# Side-chain swaps in a minibinder against a Campylobacter DUF1937 protein

The binder covered a surface of the Campylobacter DUF1937 domain-containing protein made of helices, loops and a strand edge, with aromatic and aliphatic side chains among charged ones. Every structure and binding effect described here was predicted by computer, not measured.

Target sequence: MYKTQKAAFAFSKDELRNLVEGYPSIRHLREAYAMKAEKTLRVYVASPYDTVLNAGFSVGDAFYLAGKAQDRAKHIFSSKFNFFMPVLEFGELNISRDEAMKKCFGELKKCDFLFIADVLYNDKSKGIKEEYEFAKANHICVVFENLQIKERFLKGE

Starting minibinder, 83 residues: MELTDKEYDILEKNREDIEDLYEELQNYPISPATAFSIFLYVVAVVYLEPEEQLEELKAVDFSEKDLKIIEELVKKYKKKRKR

Predicted complex (target, then binder):
């Protein structure tokens, strides 16, 4: 049942104050939203995998970049969100790329947001482009870390 | 009267309209996450007019339809705004 379509959302005094205090206020409002939600809100944190390996780096390097993307997501959304890390969850599985992408789409469909951080290769990853198109087709809210990664990503490679 | 207190006062004066804005957004055929993102953008533009917050909010990937909703709601709620 999709209850967030019905509820009136009232800001507390502190939530309204946080709107006006600059950088932390957007994060605090997202945090307030997450705390008021009837379910745990989920953020799918995109990070590169194949692109990292094809550039000659290790799986460990892909995991490092995934961790950086997660840190950026926590900074933008707050720790009250549940962050799904496809590279960390599926990167060590002995499965085909097609199976991995199916699992990724299955999890992304359960998420409320897709987050694309300004980290190395996020603007060049074919897997992340596929995740983006899936998110748009499934009405999942896409959030970029900043305008710079948004512009690079949307203009293509 | 500091910048933070002034903006807080504007939001409190318009609290009922801000709650109405959020409720109105639930009637659009958009996800709750998108509705909340639009809500933040409209509140920022109508009541706060902040430069820094607007850049972060512009990093949300709004569709053409989302942007039209934003435009309509900004126009509507600017007319209603209590100074």
């Amino acid at each position: 049942m999709y209850k967030t379509q019905k509820a009136a959302f009232a800001f507390s005094k502190d939530e309204l104050r946080n709107l006006v205090e600059g950088y932390p206020s957007i994060r605090h409002l997202r945090e307030a939203y997450a705390m008021k939600a009837e379910k745990t809100l989920r953020v799918y944190v995109a990070s590169p995998y194949d692109t990292v390996l094809n550039a000659g780096f290790s799986v460990g390097d892909a995991f490092y970049l995934a961790g950086k993307a997660q840190d950026r997501a926590k900074h933008i959304f707050s720790s009250k969100f549940n962050f799904f890390m496809p590279v960390l969850e599926f990167g060590e599985l002995n499965i085909s790329r097609d199976e991995a992408m199916k699992k990724c789409f299955g999890e992304l469909k359960k998420c409320d947001f897709l987050f694309i951080a300004d980290v190395l290769y996020n603007d060049k990853s074919k897997g992340i482009k596929e995740e983006y198109e899936f998110a748009k087709a499934n009405h999942i809210c896409v959030v970029f870390e900043n305008l710079q990664i948004k512009e690079r990503f949307l203009k293509g490679e | 009267m500091e910048l933070t207190d002034k903006e807080y006062d504007i939001l409190e004066k318009n609290r009922e309209d801000i709650e109405d804005l959020y409720e109105e957004l639930q009637n659009y055929p958009i996800s709750p996450a998108t509705a909340f993102s639009i809500f933040l953008y409209v509140v920022a533009v109508v009541y706060l007019e902040p430069e820094e917050q607007l850049e972060e909010l512009k990093a949300v990937d709004f569709s053409e339809k989302d942007l039209k909703i934003i435009e309509e709601l900004v126009k509507k709620y600017k007319k209603k705004r209590k100074r």

The binder's first helix lay along target F9 to R17, its second faced target L29, R30 and Y33, and its third, with the following loop, reached from target I26 to the strand at V142 to F144. Each step made two swaps in the working design, the best so far, and was compared with it.

## The helix faces and the strand edge

Step 1 tried F36->R/E55->R, and computed binding went down sharply. Binder F36, in the second helix, had packed against target F9, L29, R30 and Y33, whereas arginine only grazed target L41. In the third helix, R55 kept little of the contact with target L147, and the binder shifted. A charge probably suited the largely nonpolar surroundings of F36 poorly, though either swap could have contributed.

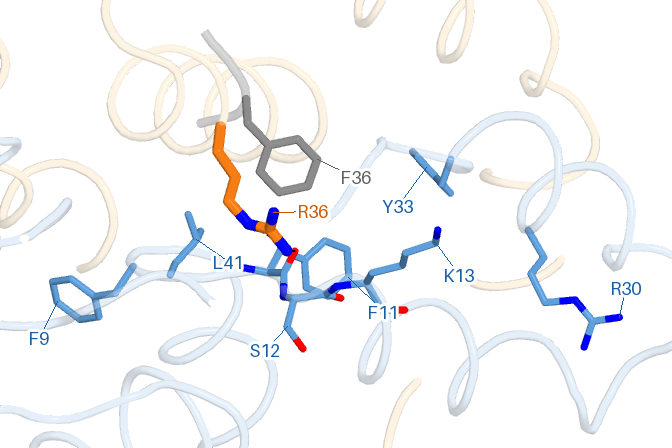
F36->R near target F9, R30, Y33 and L41, with the old side chain gray, the new one orange and target residues blue. Here and below, any dashes link polar atoms that lie close in one sampled model; the text follows the consensus of the predictions, so the two can differ.

With E12->D/Q53->F in step 2, predicted affinity was essentially unchanged. Binder position 12 hardly reached the target in either form. F53 extended the glutamine's contact with target I26 to P24 and S25, while binder E55 lost target L147. The starting design stayed.

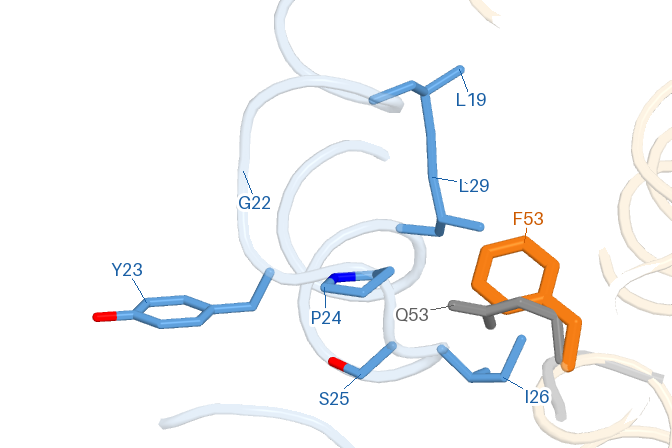
Q53->F beside target P24, S25 and I26.

Step 3, R15->K/L57->Q, weakened predicted binding. Binder R15 had hydrogen-bonded to the backbone of target F11; lysine kept the charge but lay against target L16 instead. Polar Q57 gave up most of the leucine's packing on target I26. Either loss could have mattered.

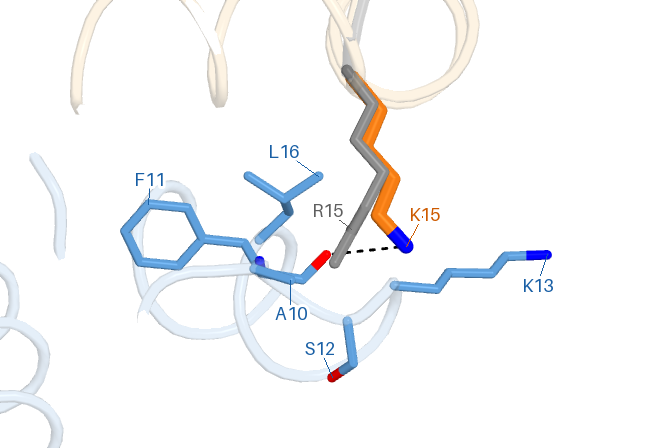
R15->K near target F11 and L16.

After E56->I/A59->S in step 4, the design was less likely to bind, by the model. Binder I56 touched target P24 and I26 but could not keep the salt bridge to target R30. S59 retained the backbone hydrogen bond with target F144 while losing alanine's packing on F144 and N146. The binder also moved, drawing its Q53 and L57 off target I26.

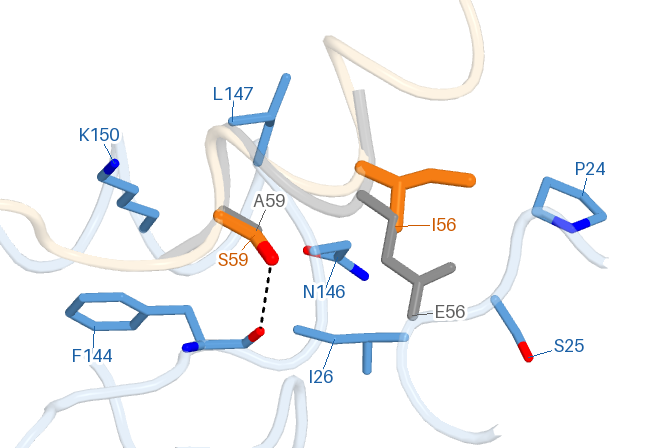
E56->I/A59->S with target P24, I26, F144 and N146.

Step 5 made Q53->D/E55->I, and predicted affinity decreased. These third-helix positions still packed on target I26 and L147 respectively, so the contacts did not explain the drop.

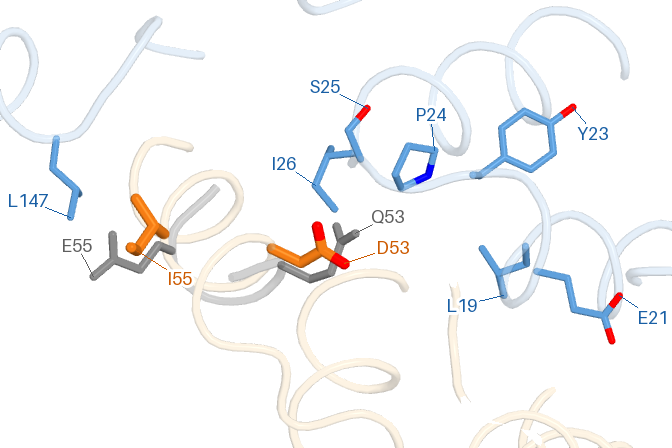
Q53->D/E55->I with target I26 and L147.

E56->K/D61->E, step 6, was expected to hurt badly. The model could no longer place the binder reliably, leaving no new contacts to read. Binder D61, in the loop, had formed a salt bridge with target K136, hydrogen bonds with target Y132 and K136, and a backbone pairing with target V142. The longer glutamate may have fitted that network poorly, but the charge reversal at binder position 56, opposite target R30, came with it.

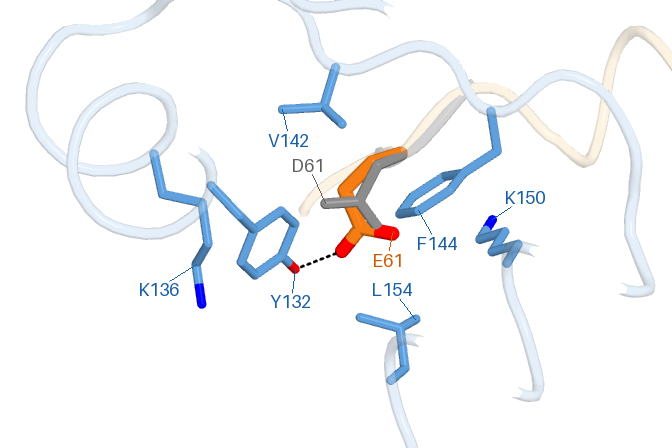
D61->E among target Y132, K136, V142 and F144.

## The second helix and its neighbors

Step 7 tried Y8->L/A33->G, and computed binding went up. In the first helix, L8 packed on target V20, where tyrosine had met L16 and R17. In the second, G33 only brushed target D112 and F113, against which alanine had packed. The binder shifted: its Y22 reached target Y33, its F36 traded target F9 for L41, and its E2 paired with the backbone of target P24. The smaller side chains may have allowed a better seating, though neither was tested alone. Both swaps entered the working design.

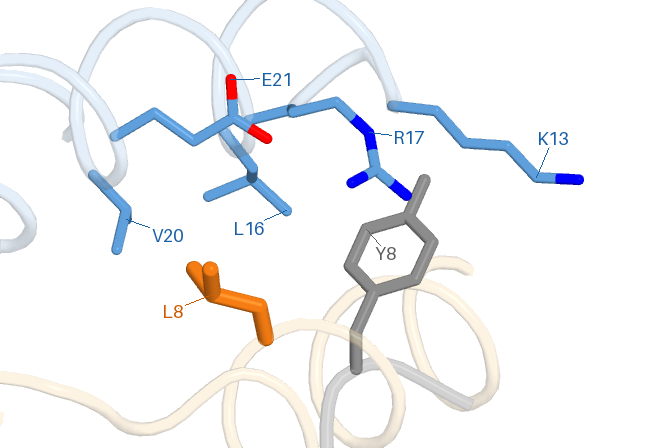
Y8->L near target L16, R17 and V20.

With T34->R/S37->T in step 8, predicted binding became much weaker. Both second-helix positions went from skimming target C141 to packing on it, and R34 hydrogen-bonded to the backbone of target H139. However, R34 also brought a positive charge close to target K136, and binder E2 lost its backbone pairing. Repulsion plausibly outweighed the added contacts.

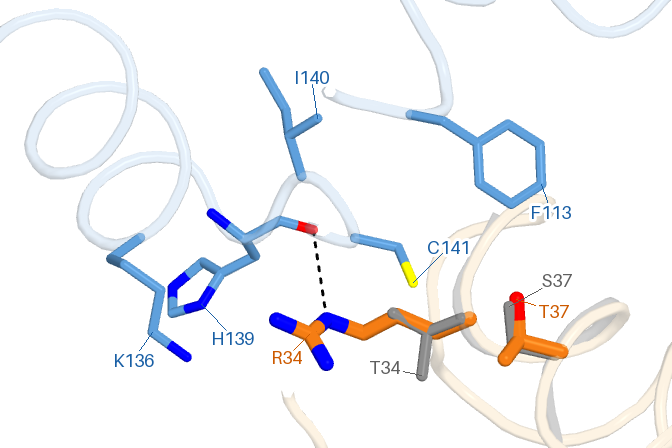
T34->R/S37->T near target K136, H139 and C141.

Step 9, I18->F/A59->Y, lowered predicted affinity. Binder position 18 stayed marginal, brushing target F9 instead of F11. Y59 kept its backbone bond and added packing on target E145 and L147, but binder E2 and E19 lost target P24 and A10. The bulkier residues may have disturbed the fit elsewhere.

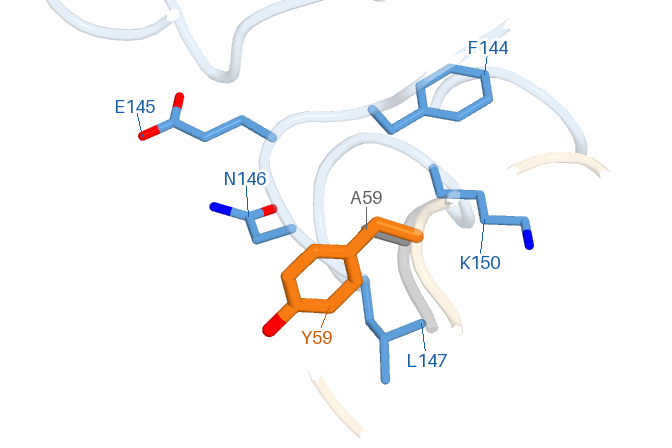
A59->Y beside target F144, E145, N146 and L147.

For E2->D/Y22->F, step 10, computed binding held about level. Binder D2 kept the bond to target P24, which needed only its backbone. F22 still packed on target F9 and Y33 and added F11, suggesting that the tyrosine's hydroxyl was dispensable here. Neither swap was kept.

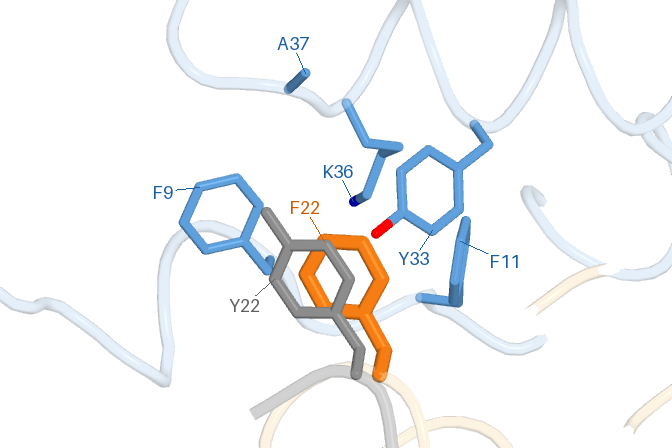
Y22->F among target F9, F11 and Y33.

In step 11, N27->Q/A59->F made the design less likely to bind, by the model. Binder position 27 had no lasting target contact before or after, which pointed suspicion at F59. Like tyrosine, it spread across target F144 to L147. Serine, tyrosine and phenylalanine had each appeared in a losing pair, hinting that this site preferred a small, nonpolar side chain.

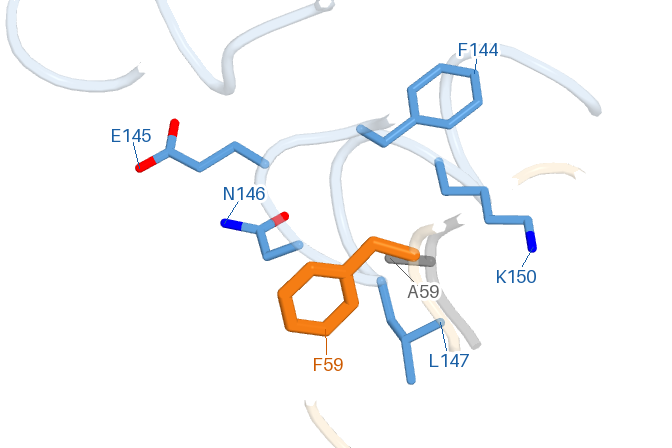
A59->F beside target F144, E145, N146 and L147.

Step 12, E49->M/E56->R, left predicted binding much the same and was not adopted. Binder loop position 49 stayed clear of the target. R56 gave up the salt bridge to target R30 and merely grazed target P24 and S25, while binder L11 and E12 gained contacts with target L19 and L16. The bridge therefore seemed inessential, at least in this working design.

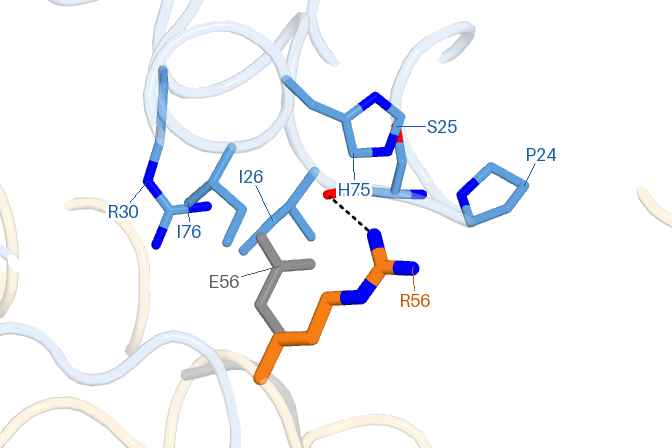
E56->R near target P24, S25 and R30.

## Around the target's aromatic cluster and the P24 loop

E12->K/F36->R, in step 13, was expected to hurt. Binder F36 had by now nestled among target R30, Y33, L41, F81 and F113; arginine retained only the two phenylalanines. Binder position 12 moved from target K13 to Y23 as the binder took a different orientation. As in step 1, losing the ring was a likely but unproven cause.

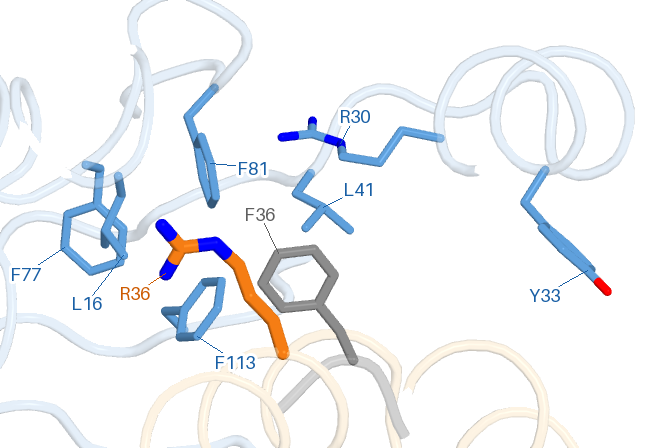
F36->R among target R30, Y33, L41, F81 and F113.

Step 14 made E12->D/A44->V, and predicted affinity increased. Binder D12 left target K13 and only brushed S12, while V44 in the second helix, like alanine, scarcely reached target I26. Binder L3 and L8 gained packing on target S25 and K13, and binder E2 lost its backbone bond. The swapped residues' own contacts did not explain the gain, and E12->D had also been part of the neutral step 2. Both swaps were carried forward.

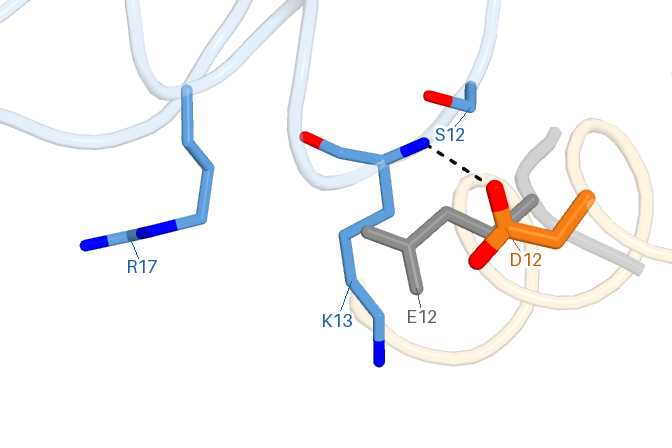
E12->D near target S12 and K13.

With E2->K/Q53->M in step 15, computed binding went down. Binder E2 had packed on target Y23, but lysine only skimmed target V20, and binder L3 lost a backbone hydrogen bond with target P24. M53 also made less contact with target I26 than glutamine had. Together these changes probably loosened the hold around the P24 loop.

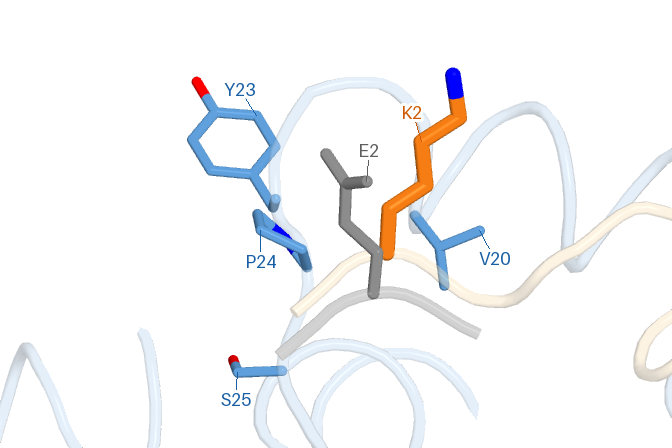
E2->K near target V20, Y23 and P24.

Step 16, F36->Q/D61->I, made predicted binding far weaker. No dependable placement of the binder emerged. Glutamine took the ring away from the target's aromatic cluster, and isoleucine could offer target Y132 and K136 neither charge nor side-chain hydrogen bonds. The two effects could not be separated.

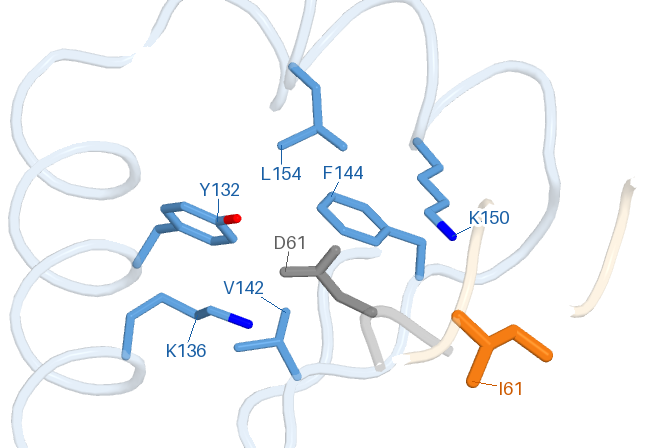
D61->I, with the variant overlaid on the earlier design's pose, near target Y132, K136 and V142.

## What the target wanted from a binder

The best design came from step 14 and carried Y8->L/E12->D/A33->G/A44->V. Its predicted binding was much stronger than the starting design's, and its interface was modelled with confidence.

Final sequence: MELTDKELDILDKNREDIEDLYEELQNYPISPGTAFSIFLYVVVVVYLEPEEQLEELKAVDFSEKDLKIIEELVKKYKKKRKR

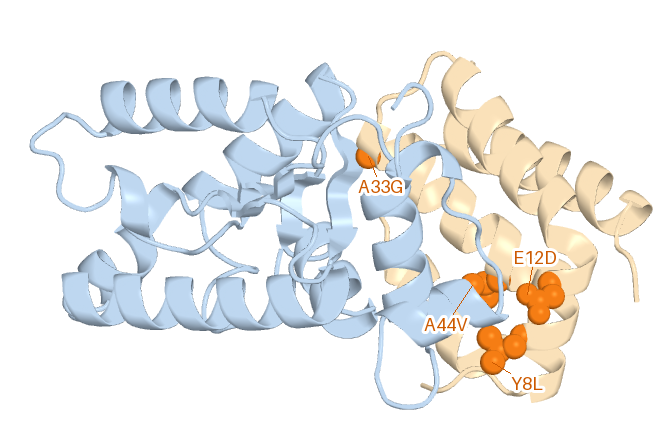
The final complex, with the target pale blue, the binder pale orange and the side chains that differ from the start as orange spheres.

Because swaps came in pairs, each position's role remained an inference. The predictions favored an aromatic ring at binder position 36, set among target Y33, L41, F81 and F113 and supported by binder F39 and L40. They favored aspartate at binder position 61, facing target Y132 and K136, and alanine at 59, with both backbones bonded to the target's strand edge. The smaller L8 and G33 did well together, and binder position 22 accepted either tyrosine or phenylalanine beside target Y33.

The predictions disfavored pairs that put charged or polar residues at binder position 36, glutamate or isoleucine at 61, serine or large rings at 59, or arginine at 34 near target K136. Added contacts alone did not reliably raise predicted affinity: both improvements left the apparent anchors, binder F36, A59 and D61, unchanged.